Client: Which surface of the target does this minibinder cover? The target is the N-terminal domain of a lysozyme inhibitor LprI domain-containing protein from Betaproteobacteria bacterium GR16-43.

Target sequence: MKTLLALLLLPAGFALAQATPEPAAPASPDPAKPLATRAEYSACLDKAEALQANRKALEVRRAAYDEGIATLQADMTAHADAGNSIDDSKKGRLASYNARGAELNGRRIRLASDATQLGKDLEDHNRRSNELKTQCGGMKVSPEDRDAVQAERAKKK

Starting binder sequence: MNIIIFLFLLPLLKYIISSDDEEEVKEVAKKFLEATGDDDEIKEMLDDAINIKFKFKKSDDNDFFFD

Structure prediction before any mutation:
Amino acid sequence: MKTLLALLLLPAGFALAQATPEPAAPASPDPAKPLATRAEYSACLDKAEALQANRKALEVRRAAYDEGIATLQADMTAHADAGNSIDDSKKGRLASYNARGAELNGRRIRLASDATQLGKDLEDHNRRSNELKTQCGGMKVSPEDRDAVQAERAKKK
Amino acid sequence: MNIIIFLFLLPLLKYIISSDDEEEVKEVAKKFLEATGDDDEIKEMLDDAINIKFKFKKSDDNDFFFD
Repeated sequence: MKTLLALLLLPAGFALAQATPEPAAPASPDPAKPLATRAEYSACLDKAEALQANRKALEVRRAAYDEGIATLQADMTAHADAGNSIDDSKKGRLASYNARGAELNGRRIRLASDATQLGKDLEDHNRRSNELKTQCGGMKVSPEDRDAVQAERAKKK
Repeated sequence: MNIIIFLFLLPLLKYIISSDDEEEVKEVAKKFLEATGDDDEIKEMLDDAINIKFKFKKSDDNDFFFD
């Protein structure tokens, strides 16, 4: 009788024979770095929090710079267009046009100054971020100290 | 300062802050600066726009506490 070949013993036995062990644990990480103290962990969290706040403030200033470019471009274009229709028989119109030109130039100077300071503050932020990565990167802390520091920080709000 | 030059500088600054190609941006800025007589104020404005666009890193400030 050929029906013994249809009993599918091969799939069941084959599946059990192919059972893989539990995934091997990753090779032990290098244990060279000792556990951080509670104080070291807390200081690193404080510095990271300050950098996150600084980044958000820089994002606001960058958005203001982008908007400043767009608005100044529109206003200077409109001012140039207005110059095409100045009636020089009316002294007040020319004076108002020149006063507006001086105002726009003042806005340009302020925009340039703000951009220079923003550029410097971005470089400072990047430097501080790299220092924090070096100081705190890969930090390991006991579960007890992590939980204690996190509880203390939650109380401060 | 020549207002006509600034009418062309502002669109260039807008292009710089919108571009993802830093090398293209630097080449365009260099050509504009050369065409305007290597003015130090124009150079500073172009350099600042490039810094603001290309040196502003995304924050990953918390990632280095985890393995």

Consultant: It covers a long helical surface where nonpolar patches sit among charged residues. The binder's first helix lies along target I69, L72, Q73 and M76. Its third helix runs from target R108 past A115, T116, R62 and L122 to R55, and its tail reaches target L132 and K133. All structures and binding effects here are computed, and none is measured. Each step alters the current lead, meaning the best binder so far.

Client: What happens with N to G at position 51, in the third helix?

Consultant: The variant comes out far behind in the prediction, with no reliable binding pose. Binder N51 only grazes target L122 and E123, so lost contacts explain little. Glycine makes a backbone more flexible and may weaken this helix.

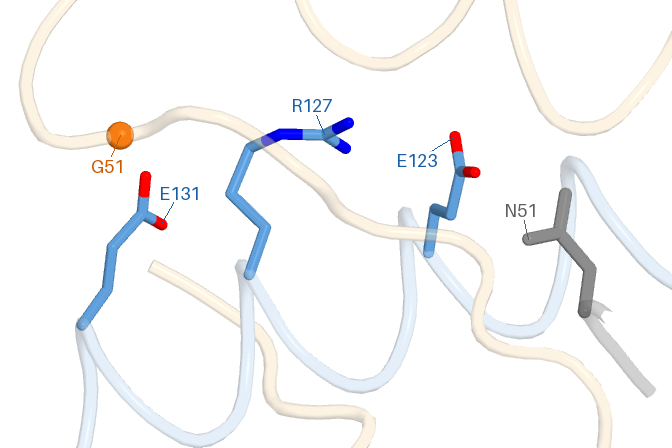
N to G at position 51, overlaid on the earlier pose near target E123, R127 and E131, with old side chains gray, new ones orange and target residues blue. Throughout, dashed lines are the polar contacts of just the one model drawn; the text goes by what most predictions agree on, which may be fewer bonds.

Client: And D to M at position 48, one turn earlier?

Consultant: That is predicted to destabilize the complex greatly. Binder D48 rests against target A115 and T116 and hydrogen-bonds to T116. Methionine touches both and reaches target G119, but the hydrogen bond disappears. The added nonpolar contact is apparently a poor replacement.

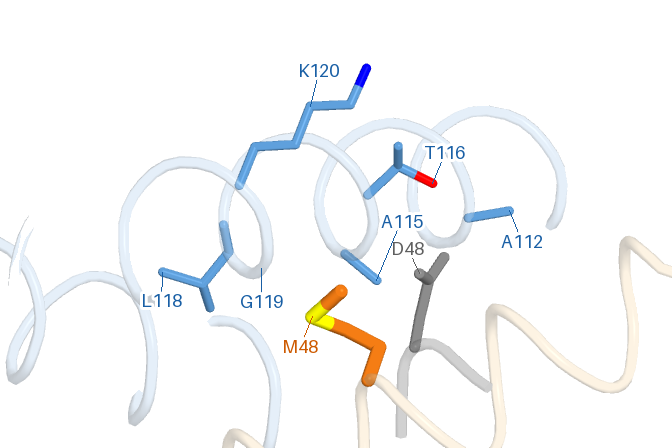
D to M at position 48, with target A115, T116 and G119.

Client: Suppose we pair E to Y at position 41 with D to Y at position 60.

Consultant: The pair comes out behind in the prediction. Binder Y41 leans on target R108, where glutamate makes a salt bridge. Binder Y60 meets target R55 and hydrogen-bonds to E59, whereas aspartate only brushes K133. The pose shifts and the first helix loses some packing. Giving up the charge pair may hurt, but the substitutions cannot be judged separately.

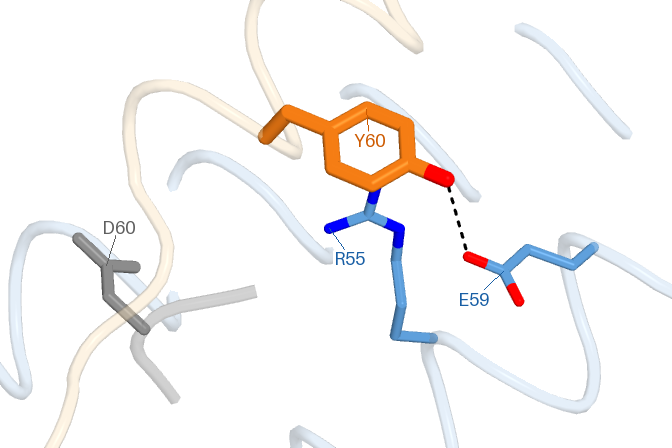
D to Y at position 60, with target R55 and E59 and the old binder overlaid on the new pose.

Client: How about S to A at position 59 with D to K at position 60?

Consultant: Together they are predicted to stabilize the complex, and this becomes the current lead. Binder S59 lies against target R55, while A59 makes a backbone hydrogen bond to target N126. Binder K60 has little contact, but binder K55 now packs against target L122 and E123, and binder K58 against N126. The helix end may be better seated, though neither substitution can take sole credit.

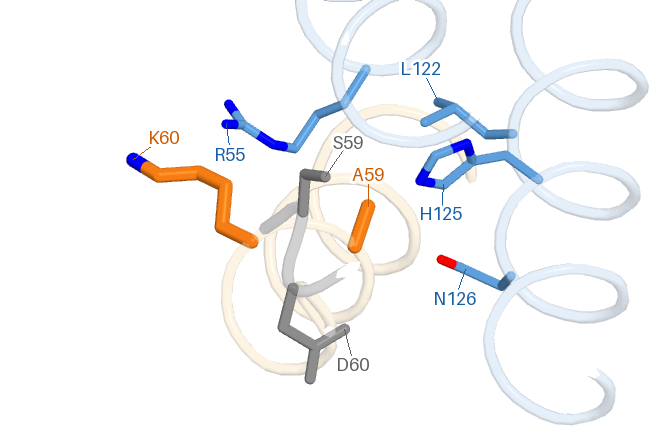
S to A at position 59 and D to K at position 60, with target R55 and N126 and the old binder overlaid on the new pose.

Client: What of F to R at position 56 plus A to L at position 59?

Consultant: The prediction puts this far behind the current lead. Binder F56 nestles among target L58, E59, R62 and L122. Arginine keeps only R62, bringing like charges together. Binder L59 trades the bond to N126 for packing on target R55, L122 and H125. I suspect repulsion and the lost ring, although the leucine's share is unknown.

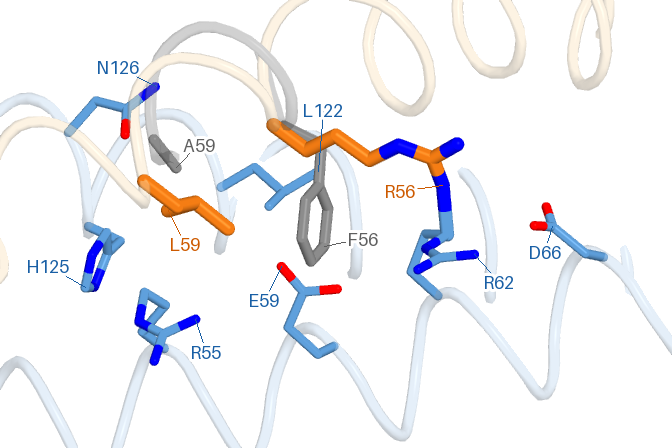
F to R at position 56 and A to L at position 59, with target R55, R62, L122 and H125.

Client: What does N to K at position 51 do?

Consultant: Predicted binding is about unchanged, so the lead stays. Asparagine has no lasting target contact here. Lysine reaches target G119 and forms a salt bridge with E123, while binder K58 loses target N126. An exposed salt bridge may add little because water competes for both charges.

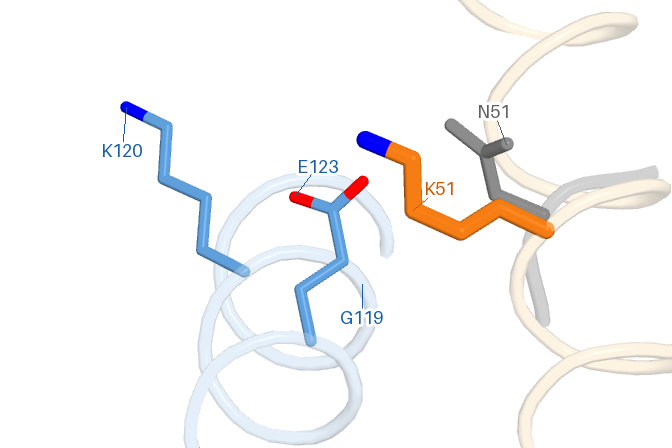
N to K at position 51, with target G119, K120 and E123.

Client: In the first helix, what about L to W at position 13?

Consultant: A less stable complex is predicted. Binder L13 packs against target I69, and tryptophan spreads onto D66 and Q73 as well. The pose shifts, separating binder L7 from target M76 and binder L10 from target L72. The large ring seems to gain contact at its neighbors' expense.

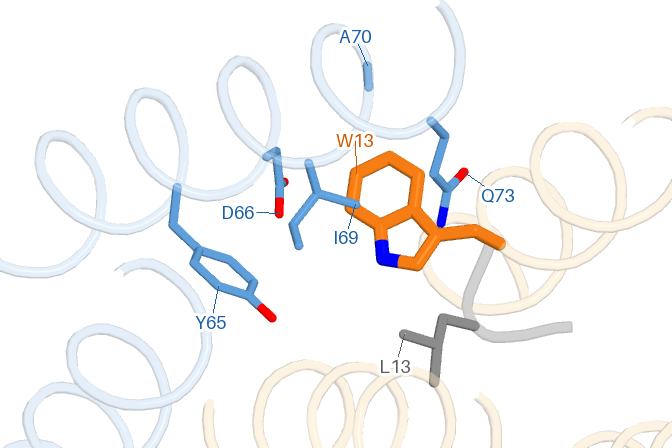
L to W at position 13, with target D66, I69 and Q73.

Client: Take I to F at position 52, with F to M at position 65 in the tail.

Consultant: This comes out behind by a wide margin in the prediction. Binder I52 fits among target R62, Y65, A115, L118 and L122. Phenylalanine loses A115, and hydrogen bonds elsewhere to target T116 and N126 vanish. Position 65 has little contact either way, so a poor fit at 52 is the likelier cause, though it is not isolated.

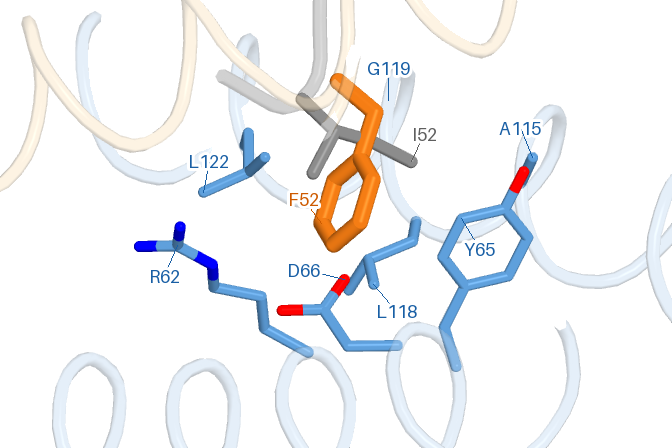
I to F at position 52, with target R62, Y65, A115, L118 and L122.

Client: And L to T at position 7 alongside M to H at position 45?

Consultant: The prediction is roughly level, and neither is carried forward. Threonine gives up the contact binder L7 makes with target M76. Histidine keeps methionine's contact with target A112, adds L111 and hydrogen-bonds to Y65. Other hydrogen bonds come and go, so gains and losses may cancel.

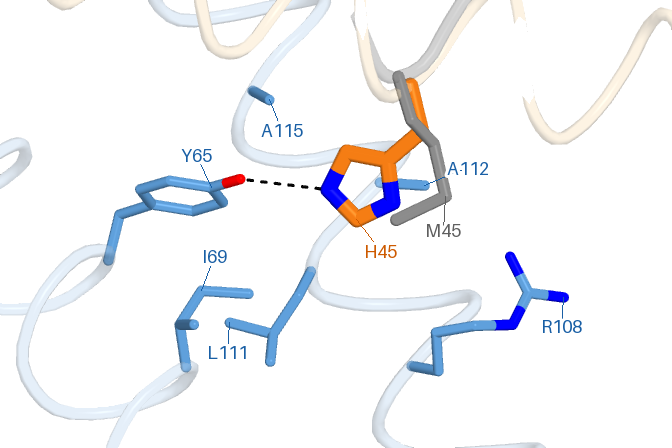
M to H at position 45, with target Y65, L111 and A112.

Client: How does P to H at position 11 fare with L to E at position 13?

Consultant: They are predicted to destabilize the complex severely. Histidine loses proline's contact with target Q73. Glutamate gives up leucine's packing on target I69 and puts a negative charge near target D66. That mismatch plausibly contributes, but both substitutions remove a contact.

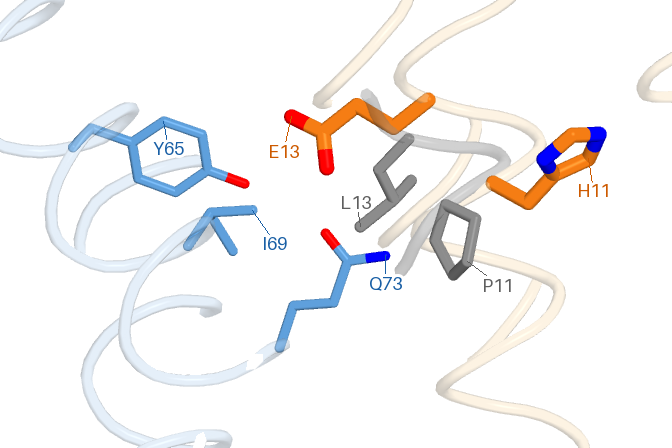
P to H at position 11 and L to E at position 13, with target Y65, I69 and Q73.

Client: What about M to L at position 45 and K to P at position 53?

Consultant: The variant falls far behind in the prediction. Leucine touches target A112 as methionine does, and proline, like lysine, only skims target R62. Binder E44 loses its hydrogen bond to target T116, but contacts otherwise say little. Proline lacks the backbone NH a helix needs, so it may distort the third helix.

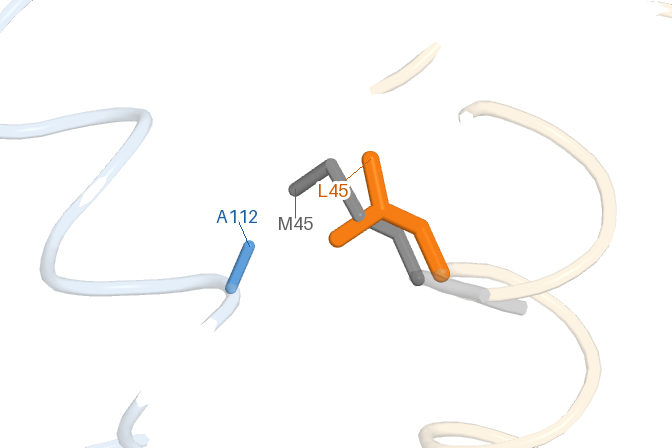
M to L at position 45, with target A112.

Client: Consider D to S at position 48 with K to R at position 53.

Consultant: That comes out behind in the prediction. Serine keeps target A115 but loses aspartate's packing and hydrogen bond with T116. Arginine finds no stable partner, where lysine grazes target R62. As with methionine at 48, losing the T116 bond accompanies a setback, though arginine may contribute here.

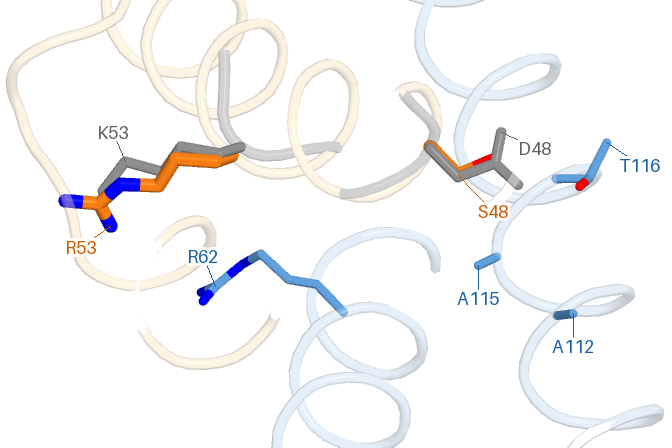
D to S at position 48 and K to R at position 53, with target R62, A115 and T116.

Client: What follows from L to F at position 10 and I to V at position 17?

Consultant: Predicted stability drops. Phenylalanine adds target I69 and M76 to leucine's contacts with L72 and Q73. Valine, however, loses isoleucine's packing on target D66 and I69 and its backbone hydrogen bond to R62. Shortening residue 17 may cost more than the ring provides, but their effects are entangled.

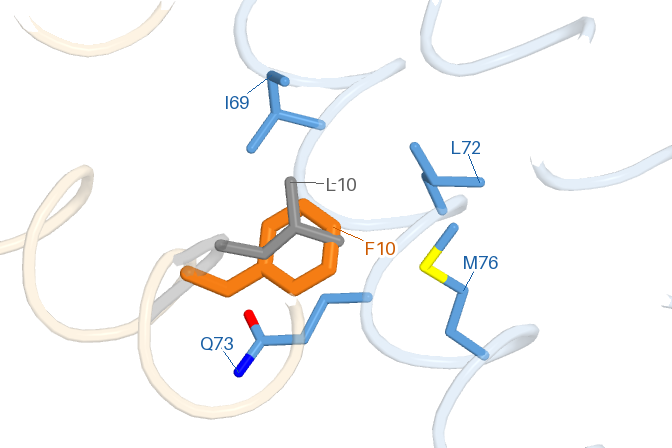
L to F at position 10, with target I69, L72, Q73 and M76.

Client: And K to Q at position 53 alone?

Consultant: It comes out ahead in the prediction and becomes the current lead. Lysine hardly touches target R62, whereas glutamine hydrogen-bonds to it. A neutral amide can accept a bond from arginine without bringing another positive charge close, which probably explains the gain.

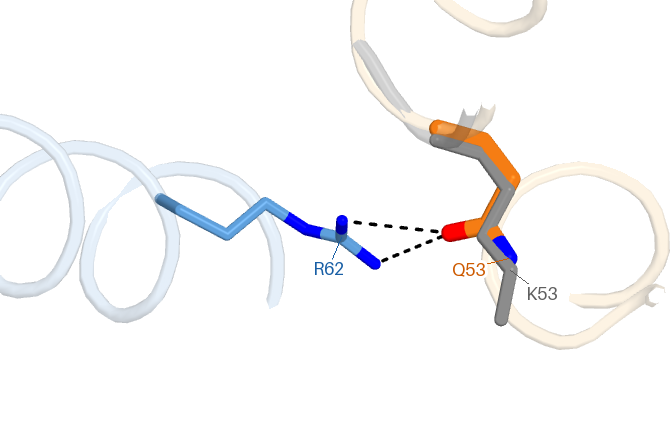
K to Q at position 53, with target R62.

Client: What about L to I at position 13 with I to L at position 52?

Consultant: These swaps are predicted to destabilize the complex. Residue 13 still touches target I69, but binder L52 loses isoleucine's contacts with target A115 and L122. Binder E44 also loses its bond to target T116. The pocket around 52 seems sensitive to branching, although position 13 could share the blame.

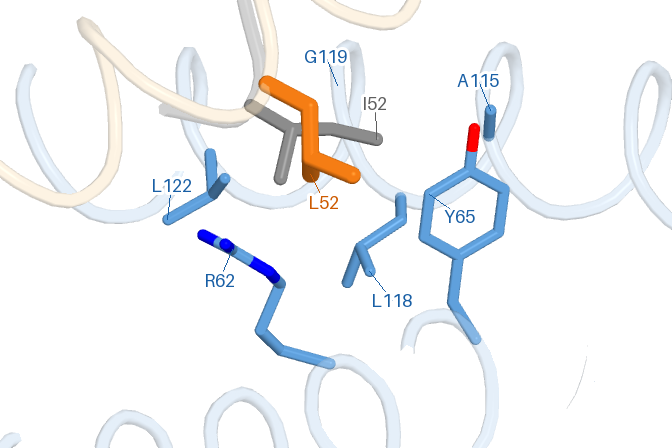
I to L at position 52, with target R62, Y65, A115, L118 and L122.

Client: How does N to K at position 51 behave in this lead?

Consultant: It makes no real difference in the prediction and is not kept. Here asparagine hydrogen-bonds to the backbone of target G119. Lysine exchanges that for packing on G119 and a salt bridge with target E123, while binder A59 loses its bond to target N126. It looks like an even trade.

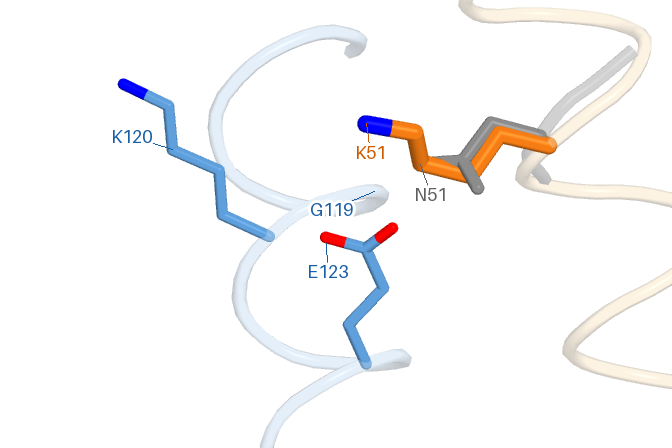
N to K at position 51, with target G119, K120 and E123.

Client: And A to M at position 59?

Consultant: This is predicted to stabilize the complex, making it the current lead. Alanine offers a backbone hydrogen bond to target N126, while methionine instead packs among target R55, L58, L122 and H125. Binder K60 gains a salt bridge with target E59, and binder D63 bonds to H125. Filling this patch probably helps. Leucine reaches much of it too, which suggests that its earlier setback owes more to the arginine at 56.

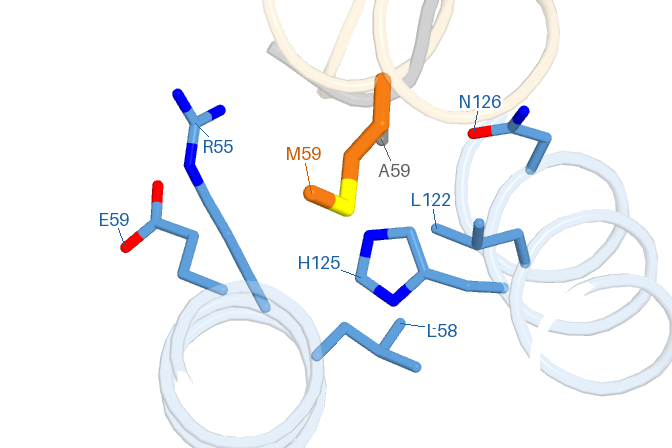
A to M at position 59, with target R55, L58, L122 and H125.

Client: What about K to H at position 55?

Consultant: The prediction hardly moves, so lysine stays. Both side chains lie against target L122 and E123, and both residues hydrogen-bond to target N126 through their backbone, which needs no particular side chain.

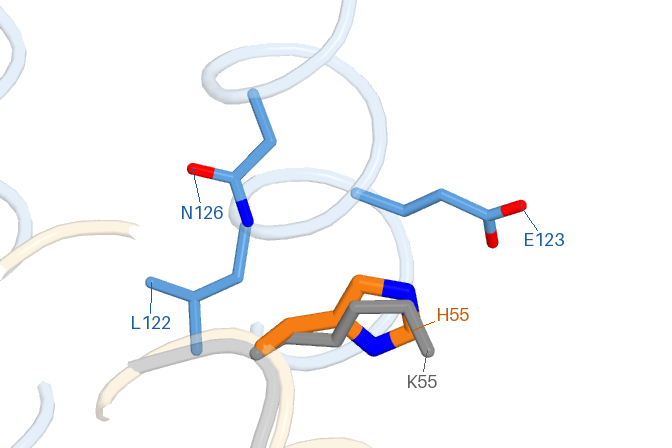
K to H at position 55, with target L122, E123 and N126.

Client: Which design is best overall, and what does this target want?

Consultant: The best carries K to Q at position 53, S to M at position 59 by way of alanine, and D to K at position 60. It comes out far ahead of the start in the prediction, with a confidently modelled interface.

Final binder sequence: MNIIIFLFLLPLLKYIISSDDEEEVKEVAKKFLEATGDDDEIKEMLDDAINIQFKFKKMKDNDFFFD

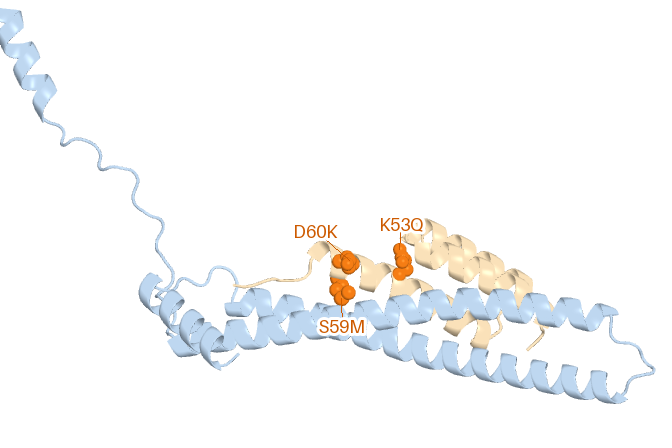
The whole final complex, with the target pale blue, the binder pale orange and side chains that differ from the start as orange spheres.

Consultant: The predictions favor an intact third helix with well-fitted nonpolar side chains around target L122: isoleucine at 52, phenylalanine at 56 and methionine at 59. They also favor polar partners alongside, with binder D48 bonding to target T116, Q53 to target R62 and E41 to target R108. In the first helix, binder L13 and I17 suit target I69. Binder F64 and F66 extend the modelled interface toward target L132 and Y41, though neither is varied.

Position 51 tolerates lysine, and 55 tolerates histidine. The predictions argue against glycine or proline within the third helix, a bulky ring at 13 or 52, positive charge beside target R62 and negative charge beside target D66. The evidence is firmest for binder positions 48, 51, 53 and 59, where single substitutions move the prediction, while much of the rest is inferred from pairs.